User: The target is a terminase from Bacillota, possibly just one domain of it: MVIIDKKKRAIIERDLLNQLENVGHIGEYYNDLITHYMELVDLKEKLQSDIQKNGLRMEITSGNGIETTKPNESVERLIKVSAQMLKILSELGLKVPTIREKNDDDGL

The starting nanobody, numbered sequentially along its chain, is: QVQLVESGGGLAKPGGSLRLSCVATGTVKNIILKGWYRQAPGKDRELVAEIFLRGEISYADSVKGRFTISRDDAKNAVYLQMSDLKSEDTAVYYCNIETTSRRLGLVDVYDYWGQGTRVTVSS

The two are predicted to dock like this:
């Protein structure tokens, strides 16, 4: 089972909480939406891991014994999860937490 | 100006216990984790334990079951309870706090380190 990097998860959550404070969104409602967003981050990672492991299509054997393929259901679920994550950010008025790459240490 | 001040190090016998404390002076904003690292002479600094924003905890395999990390957010403190000490635990122990900031639309990570507290385990 692939588990999201605990540090990466903490960075995302802290940045979103910081953004909430900066825009003046105070209260349990906004914090609950951040919690929900972080649950979707976890689910997104699990779906991405499933697709990496099993591919975009899965082999199945039909009831009559014929081998065929079907779409990996995680692909459709990933699209839905990603769309919901964007809806939450839009509702909150927040920006996606983009973590700075290490090799940008000179400010370029 | 933030400073991390460690205390609680010293000499212990094998099988003994020590409790390390680290208190931050001043205001530290946007914390993502607090942790303890150690560095034995001639070795690289290694992670001992860390506790994340939501209370999730990670330990180095070498200390699992013997050390316990905890925190007190009201006191800006983090602790390391060390039990069943072994000679291999001899090192300088460093407190670490990591924070984030947003700059030019990107999220940066910044580390604060203490000066270290020495732990010596010998018979």
């Amino acid at each position: 089972m692939v588990i999201i990097d605990k540090k990466k998860r903490a960075i995302i959550e802290r940045d979103l909480l910081n953004q909430l404070e900066n825009v003046g969104h105070i209260g349990e409602y906004y914090n609950d939406l951040i919690t929900h967003y972080m649950e979707l981050v976890d689910l997104k990672e699990k779906l991405q891991s499933d697709i990496q492991k099993n591919g975009l299509r899965m082999e199945i054997t039909s009831g009559n014994g014929i081998e065929t393929t079907k779409p990996n259901e995680s692909v459709e679920r990933l699209i839905k999860v990603s769309a919901q994550m964007l809806k939450i950010l839009s509702e909150l008025g927040l920006k996606v937490p983009t973590i700075r790459e290490k090799n940008d240490d000179d400010g370029l | 100006q933030v400073q991390l001040v460690e205390s609680g190090g010293g000499l212990a016998k094998p099988g003994g216990s020590l409790r390390l404390s680290c208190v931050a002076t001043g205001t530290v904003k946007n914390i993502i984790l607090k942790g303890w690292y150690r560095q034995a002479p001639g070795k690289d600094r290694e992670l001992v334990a860390e506790i994340f924003l939501r209370g999730e905890i990670s330990y180095a395999d070498s200390v699992k079951g013997r050390f316990t990390i905890s925190r007190d957010d009201a006191k800006n403190a983090v602790y390391l309870q060390m039990s069943d000490l072994k000679s291999e635990d001899t090192a300088v122990y460093y407190c670490n706090i990591e924070t984030t900031s947003r700059r030019l639309g990107l999220v940066d990570v910044y580390d604060y380190w203490g000066q270290g507290t020495r732990v010596t385990v010998s018979s």

Advisor: All structures and binding effects discussed here come from computation rather than measurement.

User: What does F52Y+L53G do in the nanobody's CDR2?

Advisor: Predicted binding is much weaker, so the starting design remains the parent. F52 lies against target K6 and K7, while Y52 keeps only K6. Glycine gives up the contacts L53 makes with target E13 and R14, and hydrogen bonds to target R14 and K6 disappear elsewhere, though one forms to N18. Poorer coverage of the helix may be the cause, but the mutations' effects cannot be separated.

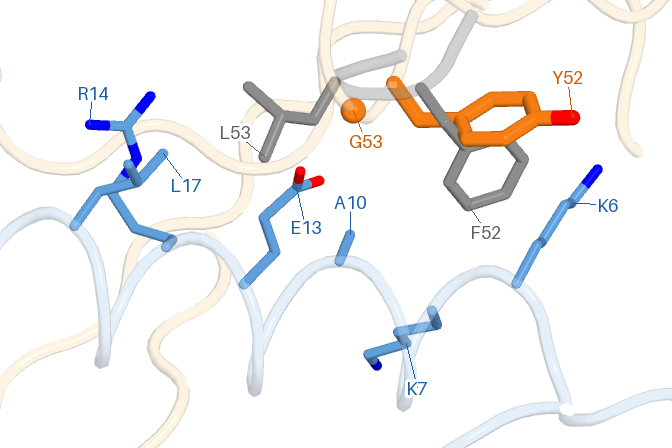
F52Y+L53G near target K6, K7, E13 and R14, with old side chains gray, new ones orange and target residues blue. Each close-up shows one of several predicted models, with close polar atoms joined by dashes; the description keeps to bonds found in a majority of the models.

User: What about L33W+L106H?

Advisor: This pair is expected to hurt and is dropped. In CDR1, tryptophan meets target K7 just as leucine does. In CDR3, L106 rests against target T98 and R100, but the more polar histidine retains only R100. Binder S58 also loses its hydrogen bond to target K6.

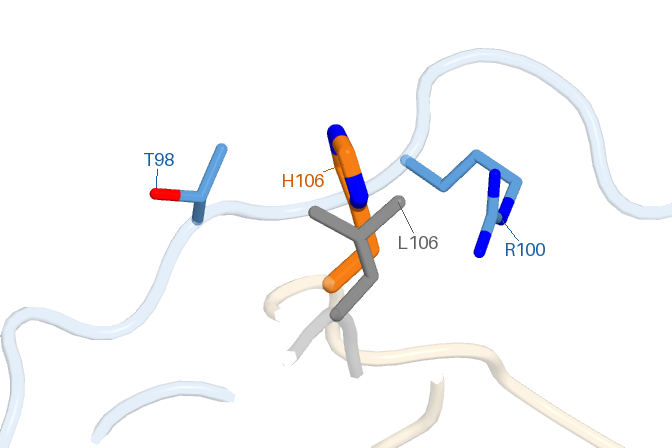
L106H beside target T98 and R100.

User: And F52I alone?

Advisor: Predicted binding is far weaker, and the parent stays. The variant has no reliable placement on the target, so its contacts are unknown. Isoleucine branches close to the backbone and may fit poorly where the flat ring lies along target K6 and K7.

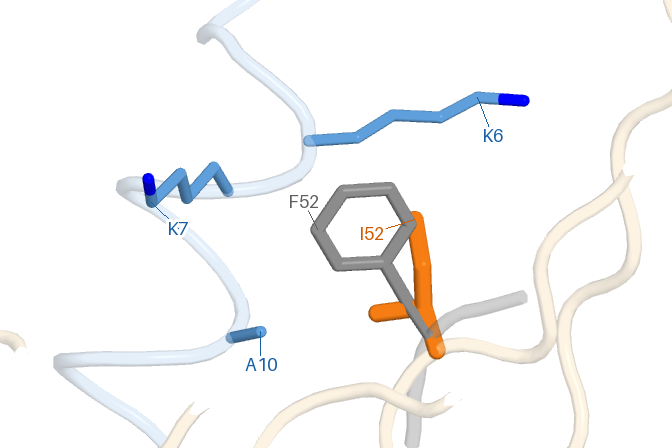
F52I with target K6, K7 and A10.

User: How does R102S+V107L fare in CDR3?

Advisor: It is expected to hurt badly and is discarded, with no dependable binding arrangement emerging. In the parent, R102 forms a salt bridge with target D15 and a hydrogen bond to the backbone of target V96, while V107 nestles against target D15, P97 and T98. Serine lacks arginine's charge and reach, though leucine's different shape could also matter.

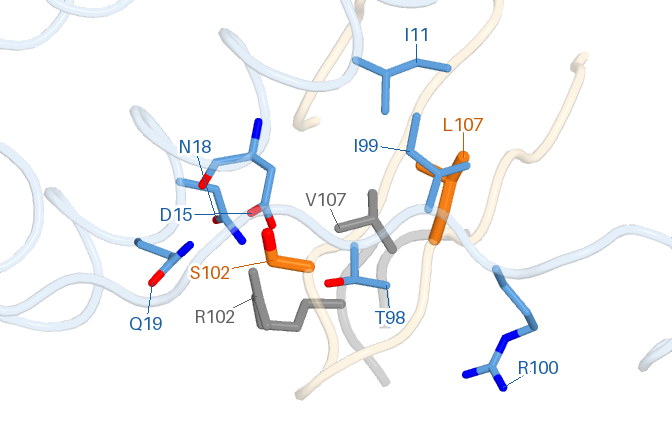
R102S+V107L laid onto the parent's pose, near target D15, T98 and R100.

User: What happens with I32V+V107I?

Advisor: Predicted binding is stronger, and this becomes the parent. In CDR1, the smaller V32 still covers target A10, I11 and R14. I107 preserves valine's contacts, including backbone hydrogen bonds with target T98 and R100, and also reaches target I99. That extra hydrophobic contact may outweigh the hydrogen bonds lost elsewhere to target R14 and T35, although neither mutation is tested alone.

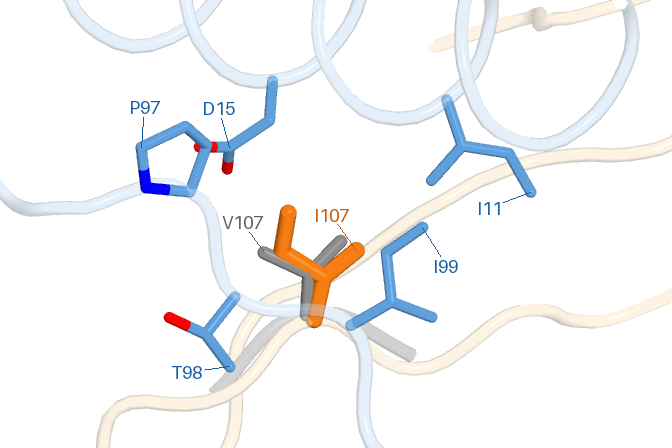
V107I among target I11, D15, P97, T98 and I99.

User: What does R103I do in CDR3?

Advisor: It makes predicted binding much weaker and is rejected. R103 hydrogen-bonds through the backbone to target R100, despite their like charges. Isoleucine only grazes that residue, and the nanobody shifts on the target. Removing the repulsion apparently cannot make up for disturbing this loop.

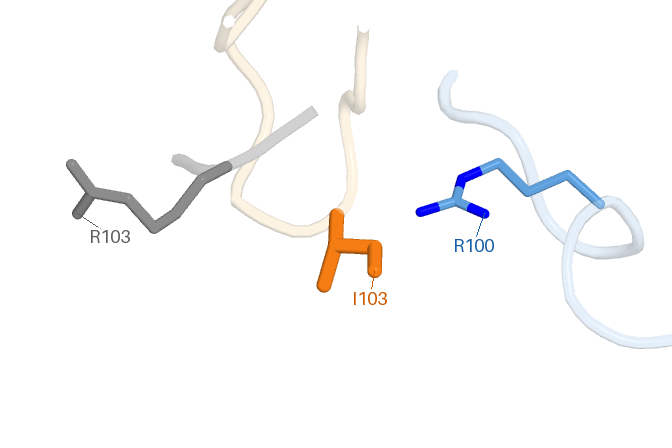
R103I near target R100, with the old binder laid onto the new pose.

User: And F52E+T100L?

Advisor: Predicted binding is far weaker, with no trustworthy pose, so the parent is unchanged. Glutamate might seem suited to target K6 and K7, but it removes a hydrophobic surface against their carbon chains. In CDR3, leucine could crowd the spot where T100 meets target I11. Either might be responsible.

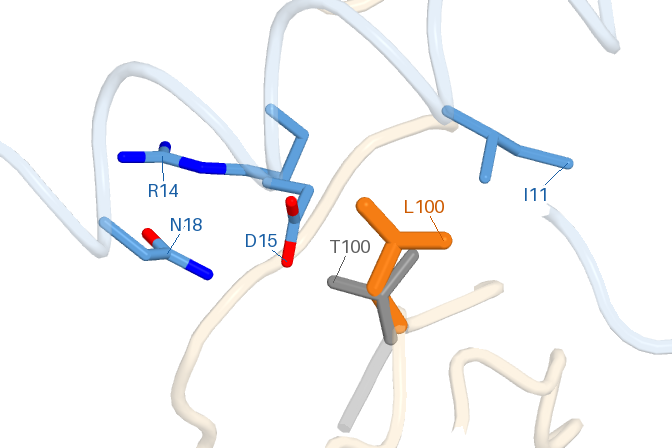
T100L laid onto the parent's pose, near target I11, R14, D15 and N18.

User: How about R103Y?

Advisor: It is expected to hurt greatly and is not kept. Tyrosine makes no lasting contact, the backbone hydrogen bond to target R100 is gone, and the nanobody binds in a different pose. As with isoleucine, a bulky, largely hydrophobic residue seems to unsettle the loop.

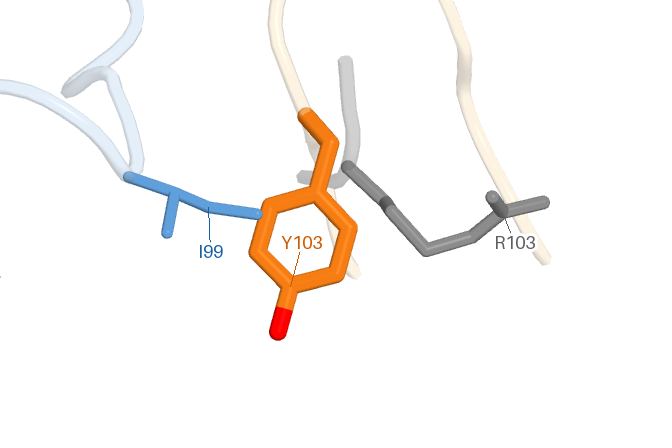
R103Y near target I99, with the old binder laid onto the new pose.

User: What does L53Y do?

Advisor: It is expected to help and joins the parent. Tyrosine keeps leucine's contacts with target E13 and R14, extends to L17 and adds a hydrogen bond to E13. A long ring with a polar tip seems well matched to this partly greasy, partly charged stretch of helix.

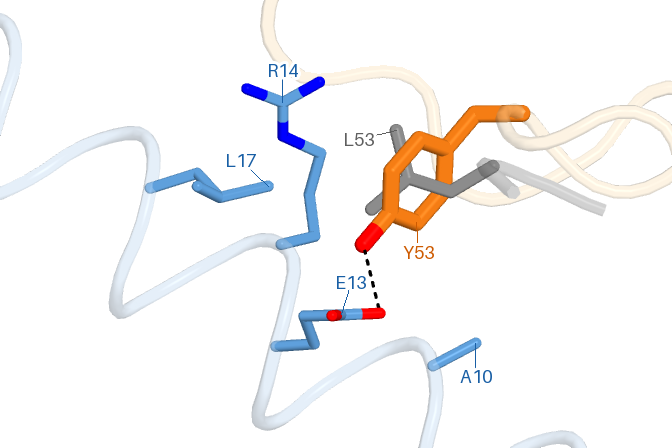
L53Y with target A10, E13, R14 and L17.

User: And S101A in CDR3?

Advisor: Predicted binding is essentially unchanged, so serine stays. Neither side chain engages the target consistently, which probably explains why the hydroxyl is dispensable.

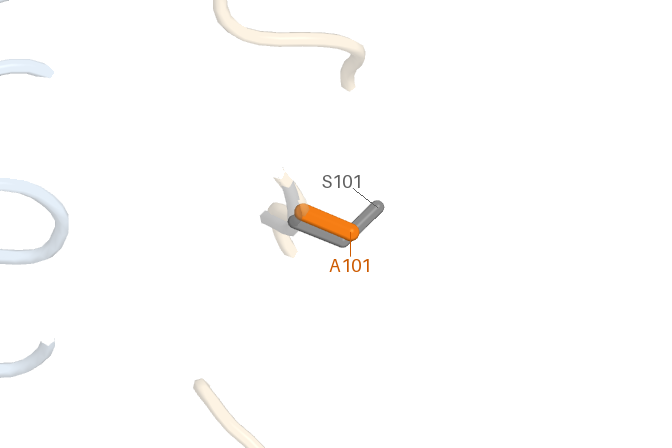
S101A, with no target residue close enough to draw.

User: What comes of T100S+L106Y?

Advisor: Predicted binding is weaker, and the pair is set aside. T100 sits against target I11, whereas serine only brushes I11, R14 and N18. Y106 touches target T98 and R100 as leucine does. The loss of threonine's methyl group is a plausible cause, but it is not isolated.

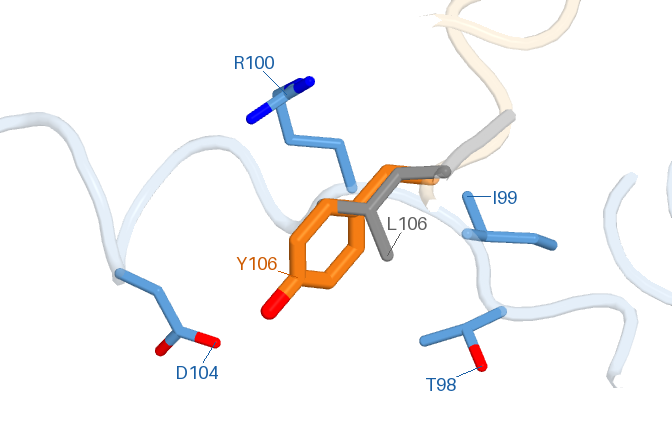
L106Y near target T98, I99, R100 and D104.

User: What about F52L+L104R?

Advisor: Predicted binding is about the same, and the parent is retained. F52 contacts target K6, K7 and A10 in this parent, while leucine keeps only A10, which binder Y53 now touches too. CDR3 position 104 only skims target R100 before and after. A ring at 52 therefore seems optional in this background, though the contacts do not explain why leucine is tolerated.

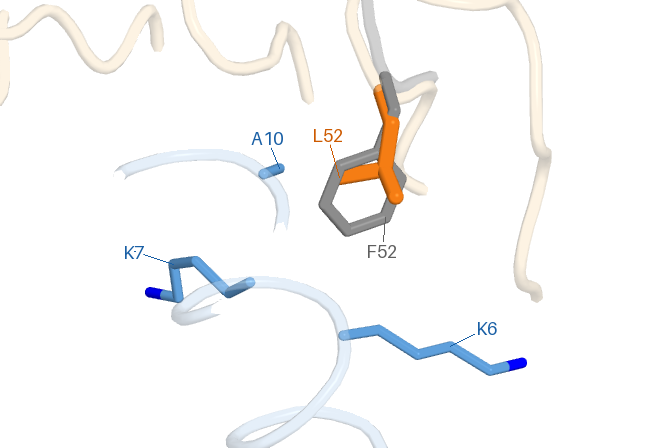
F52L beside target K6, K7 and A10.

User: And I107P?

Advisor: This mutation is expected to hurt severely and is rejected. Position 107 loses its backbone hydrogen bonds with target T98 and R100 and its contact with P97 through I99, leaving a faint touch on D15. Binder R102 and R103 lose hydrogen bonds too. Proline has no backbone NH to donate and restricts the chain, which likely breaks the pairing between the two loops.

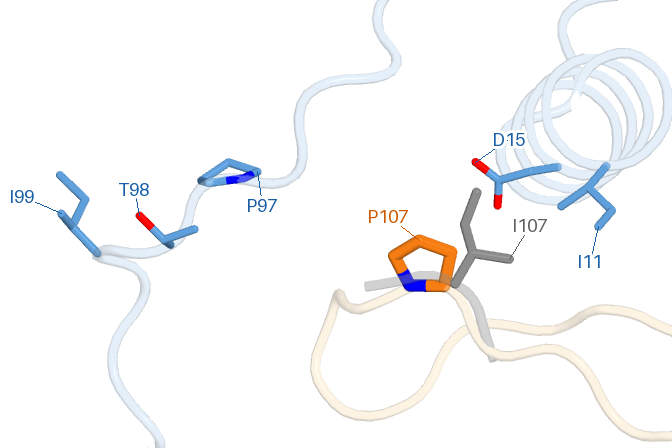
I107P near target D15, P97, T98 and I99.

User: How does R103Q+L106T do?

Advisor: Predicted binding is weaker, so neither is adopted. Q103 keeps the backbone hydrogen bond and removes the like-charge pairing with target R100, but loses arginine's contact with target D106. T106 still meets target T98 and R100 and adds a hydrogen bond to R100. Losing a positive charge near the target's acidic tail, or leucine's bulk, may outweigh those gains.

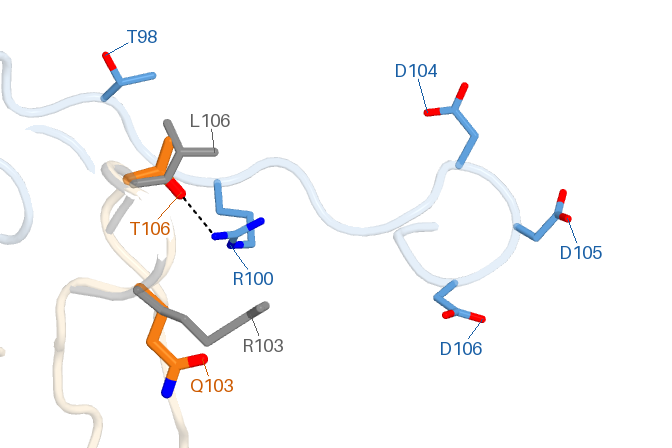
R103Q+L106T near target T98, R100 and D106.

User: What about L33T+Y53T?

Advisor: The pair is expected to hurt, leaving the parent as it is. T33 still contacts target K7, which gains a salt bridge with binder E50. T53, however, barely reaches target R14 and loses tyrosine's hold on E13 and L17, the likelier source of the decline.

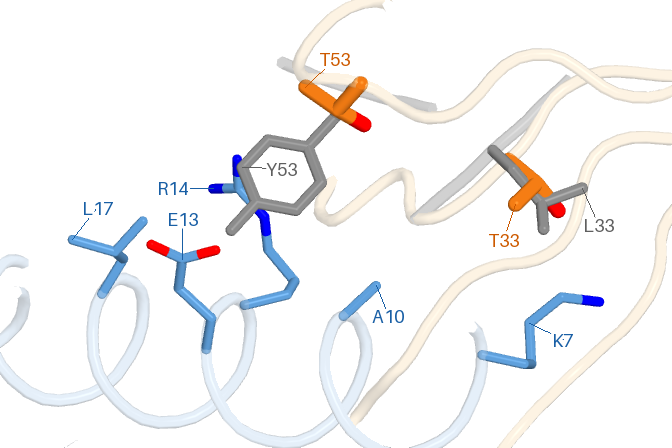
L33T+Y53T with target K7, E13, R14 and L17.

User: And R102E?

Advisor: Predicted binding is much weaker, so arginine stays. Glutamate loses the salt bridge to target D15, the hydrogen bond to target V96 and the contact with target Q19. Binder R103 also loses its hydrogen bond to target R100. A negative charge is probably repelled by D15, loosening the surrounding loop.

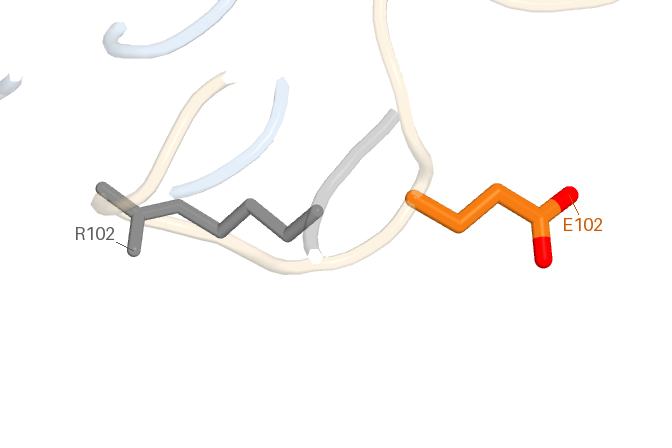
R102E, with the old binder laid onto the new pose and no target residue close enough to draw.

User: What does E98Q do in CDR3?

Advisor: It leaves predicted binding roughly level, and the parent stands. E98 forms a salt bridge with target K7, while glutamine merely brushes target I11. That bridge apparently contributes little, perhaps because water competes for both charges.

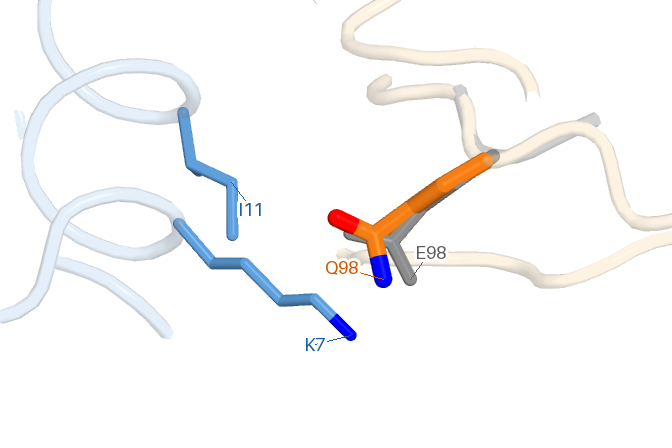
E98Q with target K7 and I11.

User: Which design is best overall?

Advisor: The one carrying I32V+L53Y+V107I, whose predicted binding is stronger than the starting design's, with moderate confidence in the modelled interface. Its sequence is: QVQLVESGGGLAKPGGSLRLSCVATGTVKNIVLKGWYRQAPGKDRELVAEIFYRGEISYADSVKGRFTISRDDAKNAVYLQMSDLKSEDTAVYYCNIETTSRRLGLIDVYDYWGQGTRVTVSS

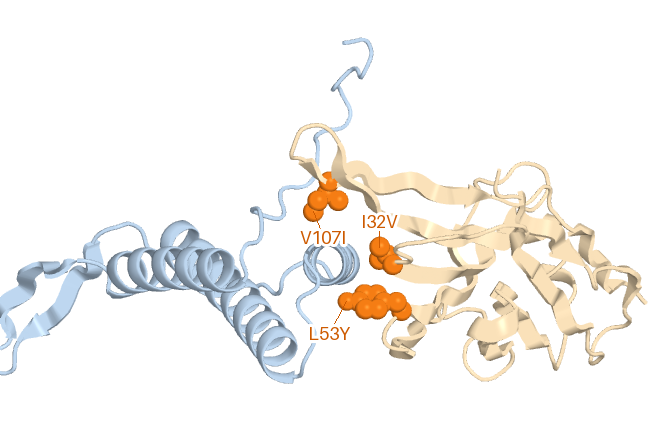
The final complex, with the target pale blue, the binder pale orange and side chains that differ from the start as orange spheres.

User: What does this target want from a binder?

Advisor: The predictions favor covering the target's helix from K6 to Q19 while pairing with its loop from V96 to R100. Along the helix, they favor tyrosine at binder 53 for target E13, R14 and L17, and a compact hydrophobic residue at binder 32. Binder 52 suits phenylalanine, with leucine tolerated alongside L104R, and threonine at binder 100 suits target I11.

In CDR3, they favor arginine at 102 for target D15, arginine at 103, leucine at 106, and isoleucine at 107 with its backbone free to hydrogen-bond. Binder 98, 101 and 104 appear more forgiving.

They disfavor proline at binder 107, a negative charge at 102, isoleucine or tyrosine at 103, and isoleucine at 52. Small residues at 53 also look unfavorable, though that evidence comes only from paired mutations.